Engineer: The target is a secreted protein from the Aspergillaceae, and the site combines strands and loops.

Its sequence: MYQLKQLALLSFMLLSVSATKDAKKTTVGIETTESSRGLDVVLDDCHDVEEDETFTISVRKYCRVFTGPMCTGRNTLLSPGDHSNDEPVPIESIYCHSKRPF

The starting nanobody: EVQLVESGGGVVQPGGSLRLSCAASGFTSDYLFQYWYRQAAGIERELIASISISGSTKYADSVKGRFTISRDNSENTMYLQMNSLRAEDTGLYYCVKLDYDPSDPTGSELVDHWGQGTLVTVSS

Here is the predicted structure of the unmutated complex.
Amino acid sequence: MYQLKQLALLSFMLLSVSATKDAKKTTVGIETTESSRGLDVVLDDCHDVEEDETFTISVRKYCRVFTGPMCTGRNTLLSPGDHSNDEPVPIESIYCHSKRPF
Amino acid sequence: EVQLVESGGGVVQPGGSLRLSCAASGFTSDYLFQYWYRQAAGIERELIASISISGSTKYADSVKGRFTISRDNSENTMYLQMNSLRAEDTGLYYCVKLDYDPSDPTGSELVDHWGQGTLVTVSS
């Protein structure tokens, strides 16, 4: 029997798993009152942020932080470097650009 | 001028399927995200699906596994395939594009564009 369609579906799922090895990532530093950690994010992709309140965000690329999930709500463009606030910021998602956005 | 026009809405029985389309005109080829939102009568709009310029997709838990966002860049058209429809999926469905603000050469400001919506009714 002809199984190329089934094989193509399997190949798509296998390609998705294999593609993680080729995905370009950057590390975002997230500091709260209780912890500091690095978050690996895929470039040009939306990543939800689990920390409720952050004081310092450190980025190695131009990144946008969003007040809503799935890169919605108000956003702020962050240049590479450390970005600290005296008051914690309610950030719910982040998007890091592979290329400078301007 | 920038325009988004949704189509494909209609009346369908529970368990049925619909395919929504969002045709875009007046845009440059660049954008950051495209979204689908829905709004039931008397309720706040709900973000249900997004697709980034890289093709990465995200879904609200309420539709995950049943809805699929996709796009055809050669036709400047985004789609929402809706399967296994339920009564709670009834509402006005909007497509949205998040673009760079053309009046801001620094690339810092974004602007969102909204369509007028297409009505989906799921009733027995």
């Amino acid at each position: 029997m002809y199984q190329l369609k089934q094989l193509a579906l399997l190949s798509f799922m296998l390609l998705s798993v294999s593609a993680t090895k080729d995905a370009k990532k950057t590390t975002v530093g997230i500091e709260t009152t209780e912890s500091s950690r690095g978050l690996d994010v895929v470039l040009d992709d939306c990543h939800d942020v689990e920390e409720d309140e952050t004081f310092t965000i450190s980025v190695r690329k131009y990144c946008r932080v969003f007040t809503g999930p799935m890169c919605t709500g108000r956003n702020t463009l962050l240049s590479p470097g450390d970005h600290s606030n005296d008051e914690p910021v309610p950030i719910e998602s982040i998007y890091c650009h592979s290329k400078r956005p301007f | 001028e920038v325009q988004l026009v949704e189509s494909g809405g209609g009346v369908v029985q529970p368990g049925g399927s619909l395919r929504l389309s969002c045709a875009a005109s007046g845009f440059t080829s660049d954008y950051l995200f495209q979204y689908w939102y829905r709004q039931a009568a008397g309720i706040e709009r709900e973000l249900i699906a997004s697709i980034s310029i890289s093709g990465s997709t995200k879904y609200a838990d309420s539709v995950k596994g049943r809805f699929t966002i996709s796009r055809d860049n050669s036709e400047n058209t985004m789609y929402l395939q809706m399967n296994s429809l339920r009564a709670e999926d009834t509402g006005l469905y909007y497509c949205v594009k998040l673009d760079y603000d053309p009046s801001d050469p620094t690339g810092s400001e974004l602007v969102d564009h909204w369509g007028q919506g297409t009505l989906v009714t799921v009733s027995s």

Analyst: Every structure and binding outcome here comes from a prediction model, with nothing measured. Numbering runs sequentially along each chain. At the start, the binder's CDR1 loop lies against target Cys46, Cys71, Thr72 and Tyr95, CDR2 meets the acidic Asp44 and Asp45, and CDR3 reaches Arg64 and Pro101.

Engineer: In CDR1, Leu32 rests on target Tyr95, and Phe33 on Cys46, Cys71 and Tyr95. Tell me what L32I with F33M does to affinity.

Analyst: Raises it greatly, by prediction, making this the current lead. Ile32 keeps target Tyr95, while Met33 keeps only Cys46. Binder Tyr35 gains a hydrogen bond to the target's Met70 backbone, and binder Leu98 and Leu110 reach Phe66. Flexible methionine may let its neighbours settle closer, though either swap could be responsible.

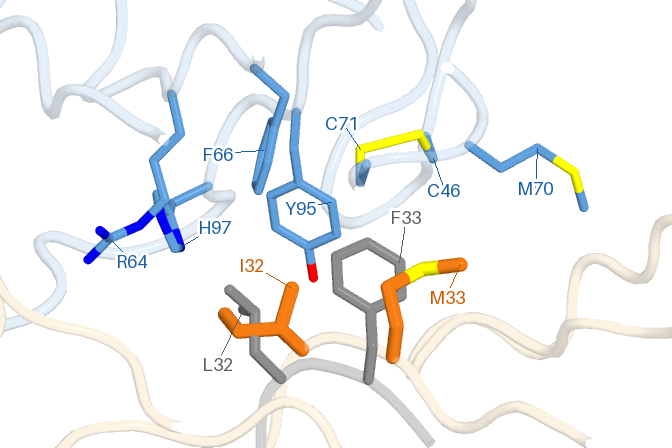
L32I and F33M near target Cys46, Cys71 and Tyr95, with old side chains gray, new ones orange and target residues blue. Each close-up shows one of several predicted models, with close polar atoms joined by dashes; some don't hold up in repeat predictions, and the text doesn't count them.

Engineer: Ile53 in CDR2 touches target Asp44, and the backbone of Gly107 in CDR3 bonds to Arg64. Would I regret ordering I53S with G107R?

Analyst: No, predicted binding improves, and both swaps carry forward. Ser53 hydrogen-bonds to target Tyr95 and the Asp44 backbone. Arg107 retains the Arg64 bond, lies against target Pro101 and bonds to its backbone. Both may help by satisfying exposed polar groups.

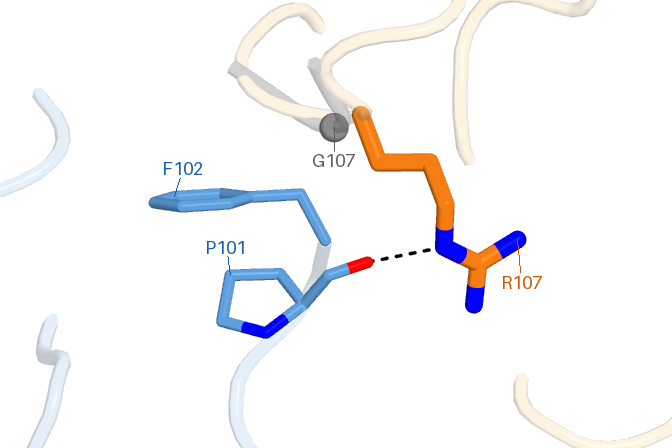
G107R beside target Pro101 and Phe102.

Engineer: Ser56 in CDR2 hydrogen-bonds to target Asp45, and Leu98 in CDR3 sits on Phe66. How would S56I with L98W change engagement?

Analyst: Modelled engagement is about unchanged, so the current lead stays. Ile56 rests against target Asp45, while Trp98 keeps Phe66 and bonds to the Cys71 backbone. Gains may be offset by losses, including binder Tyr100's hydrogen bond to target His97.

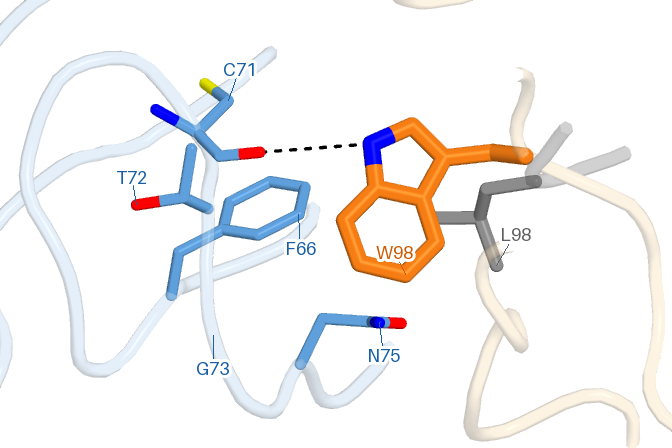
L98W with target Phe66, Cys71 and Asn75.

Engineer: Binder Met33 contacts target Cys46, and Thr106 in CDR3 grazes Phe102. So if I introduce M33W and T106L, does binding go down?

Analyst: Yes, predicted binding drops sharply. No reliable pose emerges, so there are no contacts to explain it. Tryptophan may be too bulky beside target Cys46, but this step doesn't isolate it.

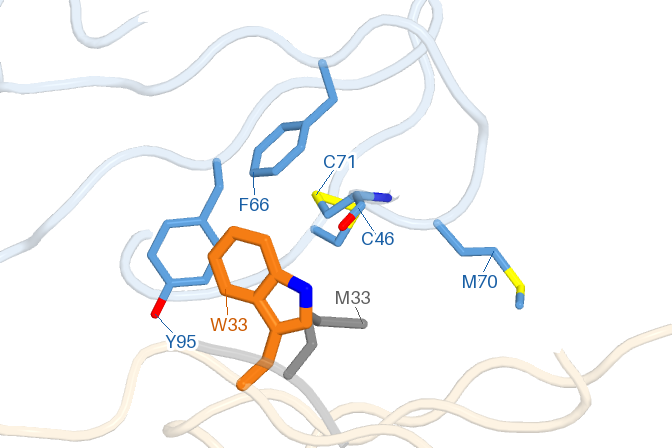
M33W among target Cys46, Cys71 and Tyr95.

Engineer: Binder Ile32 leans on target Tyr95, and the backbone of Ser108 in CDR3 bonds to Arg64. Is binding lost with I32W and S108R?

Analyst: Yes, it's predicted to decline steeply. Trp32 touches target Tyr95 and His97, and Arg108 keeps the backbone bond. However, binder Ser53, Ser54 and Tyr100 lose hydrogen bonds to Tyr95, Asp44 and His97, respectively. The large ring may displace them, or the added positive charge may sit badly near target Arg64.

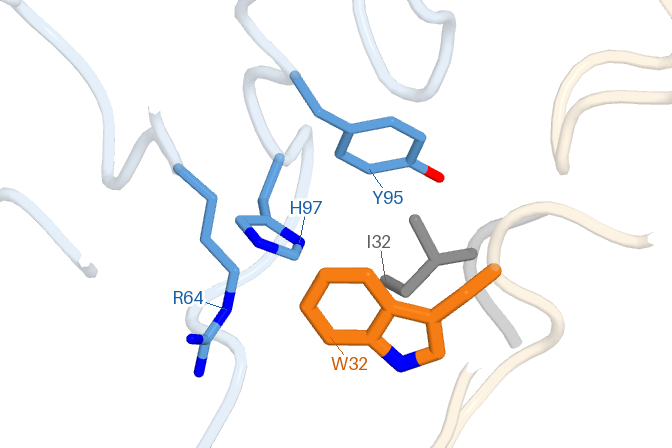
I32W beside target Arg64, Tyr95 and His97.

Engineer: Tyr35 in CDR1 bonds to the target backbone at Met70 and Cys71 and rests on Thr72, while binder Leu98 meets Phe66. Which binds more tightly, Y35S with L98Y or the current lead?

Analyst: The current lead, by a wide predicted margin. Neither new residue holds a stable contact, the pose shifts, and binder Ser54 leaves target Asp44. Serine has a hydroxyl but is probably too short to reach tyrosine's partners.

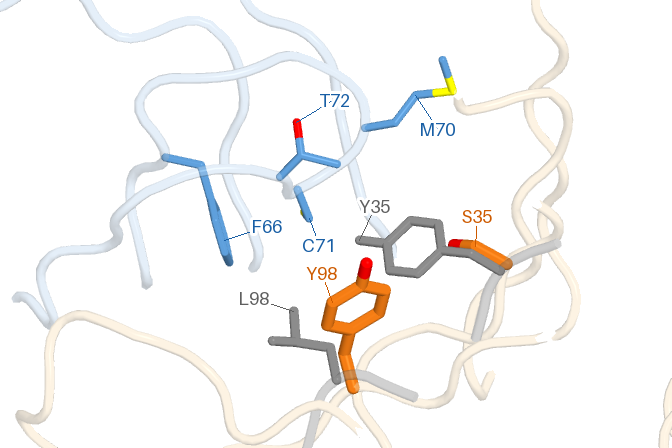
Y35S and L98Y with target Phe66, Met70, Cys71 and Thr72.

Engineer: Binder Met33 and Leu98 lie against target Cys46 and Phe66, respectively. Tell me what M33Q with L98F does to affinity.

Analyst: Lowers it greatly in the prediction. Gln33 only brushes target Cys46, Met70 and Cys71. Phe98 skims the region from Cys71 to Asn75, and binder Leu110 loses Phe66. A polar amide may suit that sulfur-rich patch poorly, and the pair may loosen the packing around Phe66.

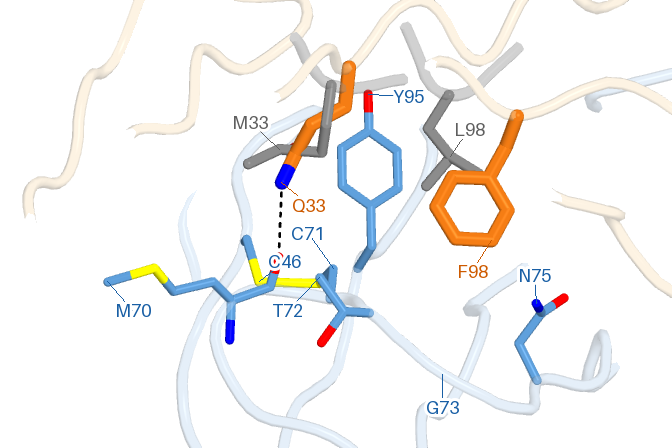
M33Q and L98F near target Cys46, Met70, Cys71 and Asn75.

Engineer: Lys58 in CDR2 bonds to the target's Cys46 backbone and touches Met70. Leu110 in CDR3 contacts target Arg64, Phe66 and Asn75. Is K58M with L110Y something I'd regret ordering?

Analyst: Not really; expected binding is about the same, and the current lead stands. Met58 keeps Met70 without the hydrogen bond. Tyr110 keeps Arg64 and bonds to Asn75 and the target's Pro101 backbone, while binder Arg107 loses its Pro101 bond. It looks like an even trade.

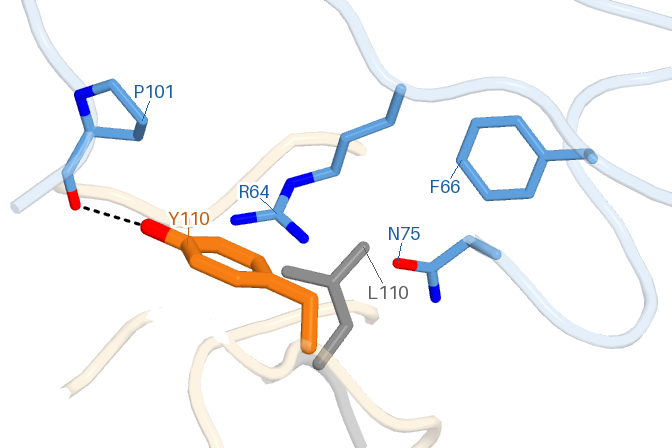
L110Y among target Arg64, Phe66, Asn75 and Pro101.

Engineer: Binder Ile32 touches target Tyr95, and binder Tyr35 holds the target loop from Met70 to Thr72. How would I32R with Y35I change engagement?

Analyst: It weakens predicted engagement severely, leaving no dependable pose. Isoleucine's side chain cannot hydrogen-bond to that loop, and arginine puts charge at a nonpolar contact. Either could account for it.

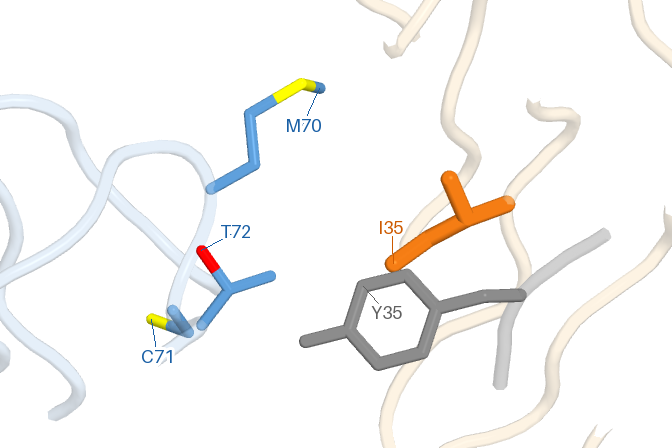
Y35I beside target Met70, Cys71 and Thr72.

Engineer: In CDR3, Thr106 grazes target Phe102, and Glu109 has no consistent partner. If I introduce T106F and E109D, does binding go down?

Analyst: Yes, it drops in the model. Neither new side chain settles on the target, and binder Arg107 loses its bond to the Pro101 backbone. These positions may matter indirectly, by shaping CDR3.

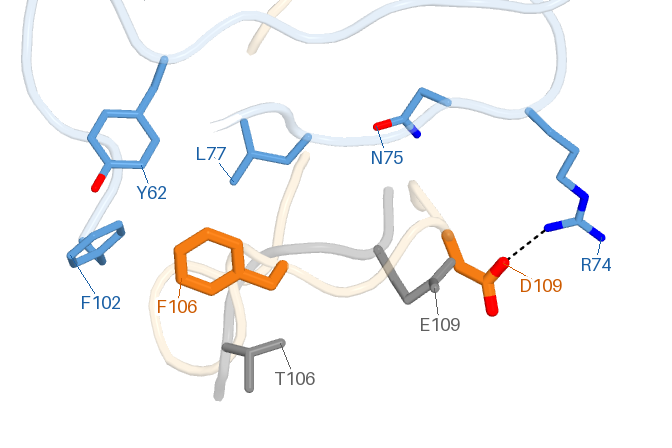
T106F and E109D, with the old binder overlaid on the new pose, near target Asn75, Leu77 and Phe102.

Engineer: Tyr100 in CDR3 bonds to target His97 and lies against it and Pro101. Binder Ser108 holds Arg64 through its own backbone. Is binding lost with Y100D and S108D?

Analyst: Yes, computed binding declines heavily. Asp100 hardly reaches His97, and binder Arg107 loses its Pro101 bond, while Asp108 preserves the Arg64 bond. Losing the aromatic ring may be costly, though this step can't separate the swaps.

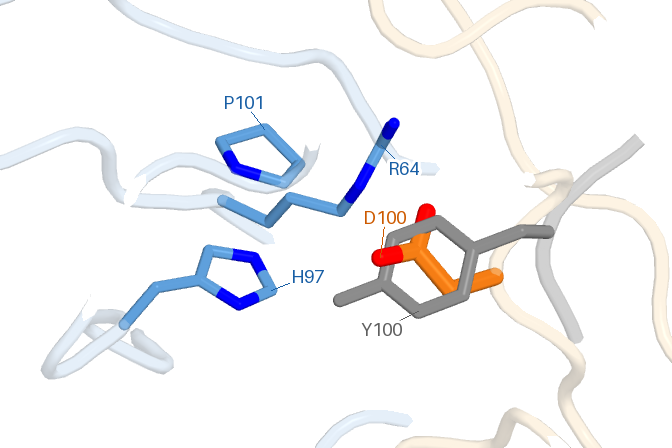
Y100D with target Arg64, His97 and Pro101.

Engineer: In CDR1, Tyr31 only skims target Tyr95, while Tyr35 bonds to the Met70 and Cys71 backbone. Compare Y31S plus Y35T with the current lead: which binds more tightly?

Analyst: The current lead is predicted to, by far. The variant has no trustworthy pose to inspect. Threonine, like serine, probably cannot span the gap to that target loop, though losing Tyr31 may contribute.

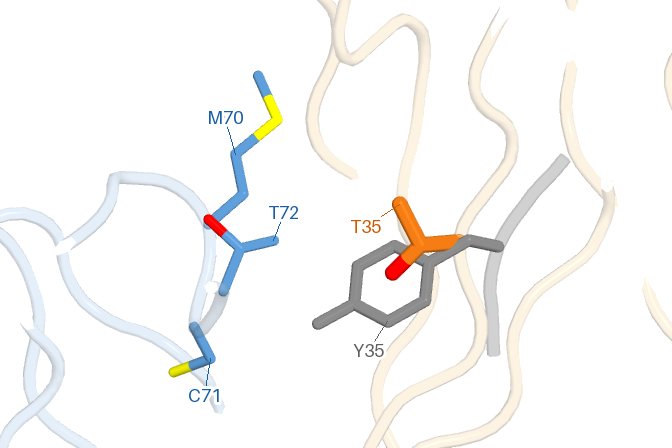
Y35T near target Met70, Cys71 and Thr72.

Engineer: Ser52 in CDR2 touches and hydrogen-bonds to target Asp45, and binder Tyr35 holds Met70, Cys71 and Thr72. Tell me what Y35W with S52R does to affinity.

Analyst: Lowers predicted affinity drastically, and no convincing pose forms. Arginine might seem a natural partner for aspartate, but both swaps add bulk and either may crowd the interface. Tryptophan also lacks tyrosine's hydroxyl.

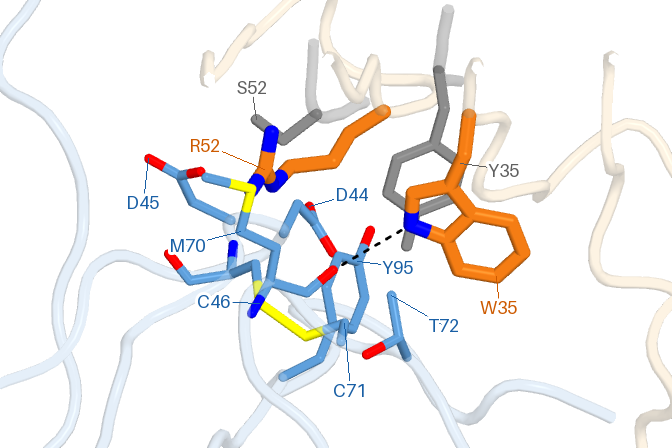
S52R and Y35W with target Asp44, Asp45, Met70, Cys71 and Thr72.

Engineer: Binder Ser108 bonds to target Arg64, and binder Leu110 covers Arg64, Phe66 and Asn75. Would I regret ordering S108D with L110V?

Analyst: Not really; predicted binding is about unchanged, though the swaps aren't kept. Asp108 retains the backbone bond, and Val110 still touches Arg64 and Phe66, with its backbone bonding to Asn75. Since S108D is tolerated here, Y100D looks like the main trouble in their earlier pairing.

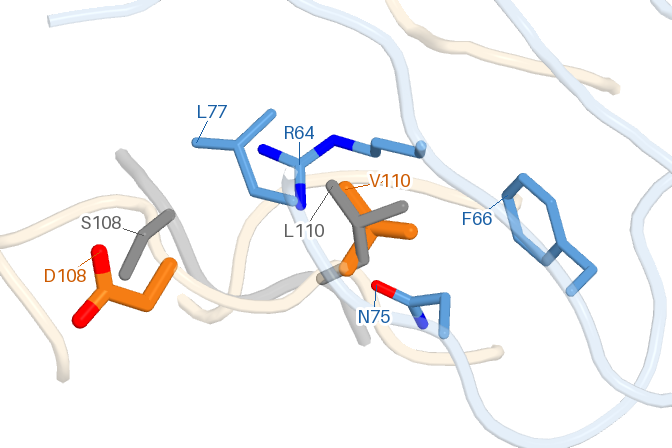
L110V and S108D beside target Arg64, Phe66, Asn75 and Leu77.

Engineer: In CDR2, Ser50 lightly touches target Met70, and Ser56 bonds to Asp45. How would S50T with S56D change engagement?

Analyst: It weakens modelled engagement. Thr50 sits against Met70, but Asp56 brings a negative charge next to target Asp45. Binder Ser53 and Ser54 lose bonds to the Asp44 backbone, and Ser53 also loses Tyr95. Repulsion may unsettle CDR2, outweighing contacts gained elsewhere.

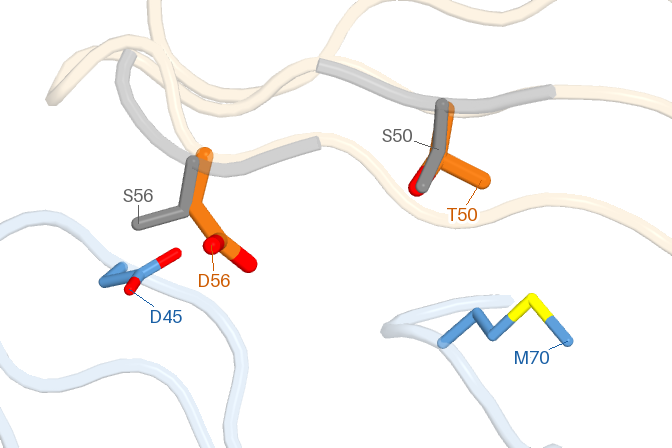
S56D and S50T near target Asp45 and Met70.

Engineer: Binder Ser56 has that bond to target Asp45, and binder Thr106 brushes Phe102. So if I introduce S56G and T106S, does binding go down?

Analyst: No, it's predicted to go up, and this becomes the current lead. Gly56 scarcely meets Asp45, and Ser106 still only brushes Phe102. The gains are elsewhere: binder Ser52 bonds to the target's Asp44 backbone, and binder Met33 reaches Tyr95. Glycine's flexibility may help CDR2 settle, though the smaller residue at 106 could also help.

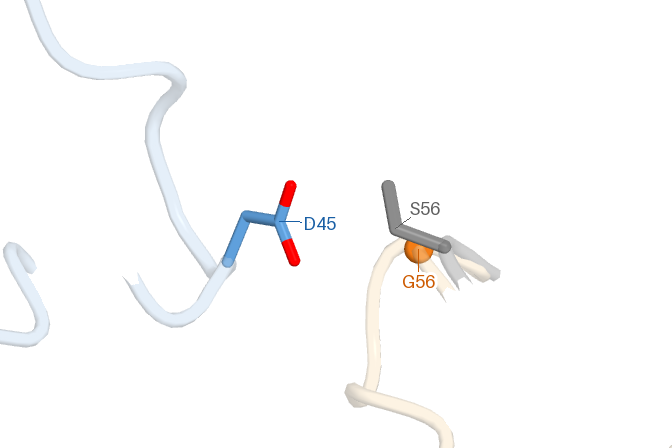
S56G beside target Asp45.

Engineer: Binder Ser53 now bonds to target Tyr95, and binder Gly56 grazes Asp45. Is binding lost with S53Y and G56H?

Analyst: Yes, expected binding declines. Tyr53 lies against target Asp44 without the Tyr95 bond, while His56 touches and hydrogen-bonds to Asp45. That new bond apparently doesn't make up for the lost one, or for the added bulk in this loop.

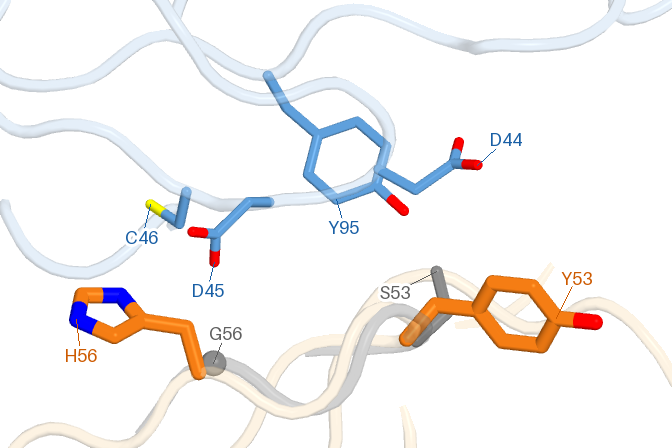
S53Y and G56H among target Asp44, Asp45, Cys46 and Tyr95.

Engineer: Binder Tyr35 bonds to the target backbone at Met70 and Cys71 and rests on Thr72, and binder Ser53 bonds to Tyr95. Which binds more tightly, Y35F with S53R or the current lead?

Analyst: The current lead does, by prediction. Phe35 keeps Thr72 but, lacking the hydroxyl, loses both backbone bonds. Arg53 trades the Tyr95 bond for a salt bridge with target Asp44, which seems insufficient compensation. The drop is milder than in the other steps that replace Tyr35, suggesting that a ring of this size has value of its own.

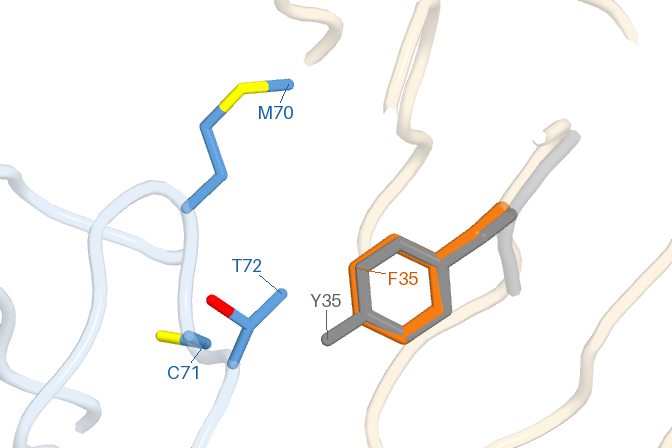
Y35F with target Met70, Cys71 and Thr72.

Engineer: Which design comes out best overall?

Analyst: The one carrying L32I, F33M, I53S, S56G, T106S and G107R. It's predicted to bind far better than the start, with moderate confidence in the interface.

Its sequence: EVQLVESGGGVVQPGGSLRLSCAASGFTSDYIMQYWYRQAAGIERELIASISSSGGTKYADSVKGRFTISRDNSENTMYLQMNSLRAEDTGLYYCVKLDYDPSDPSRSELVDHWGQGTLVTVSS

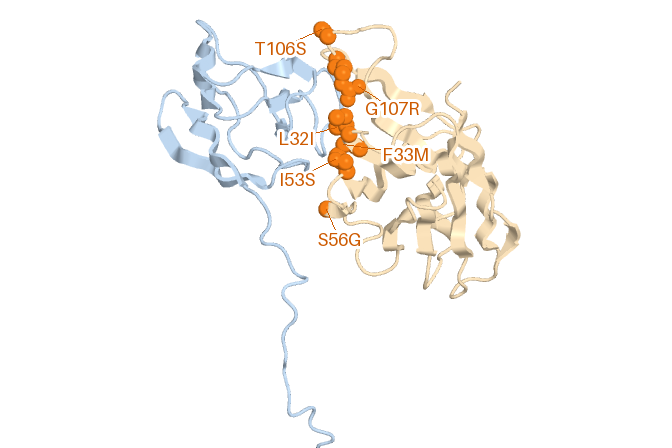
The final complex, with the target pale blue, the binder pale orange and side chains that differ from the start as orange spheres.

Engineer: So what does this target want from a binder?

Analyst: The swaps come in pairs, so individual preferences are inferences. In CDR1, the predictions favor Tyr35, with its ring on target Thr72 and its hydroxyl reaching the Met70 and Cys71 backbone. They also favor medium-sized nonpolar residues, Ile32 and Met33, against target Tyr95 and Cys46.

In CDR2, they favor small residues: serines at 52, 53 and 54 to hydrogen-bond around target Asp44, Asp45 and Tyr95, and glycine at 56. In CDR3, they favor Tyr100 on target His97 and Pro101, Arg107 along Pro101 and Phe102, and nonpolar side chains at 98 and 110 on Phe66, with some latitude at 110. The backbone at 107 and 108 holds target Arg64.

They disfavor replacing binder Tyr35 or Tyr100, tryptophan at 32 or 33, polar or charged residues at those same two positions, bulk at 52, 53 or 106, and a negative charge facing target Asp45.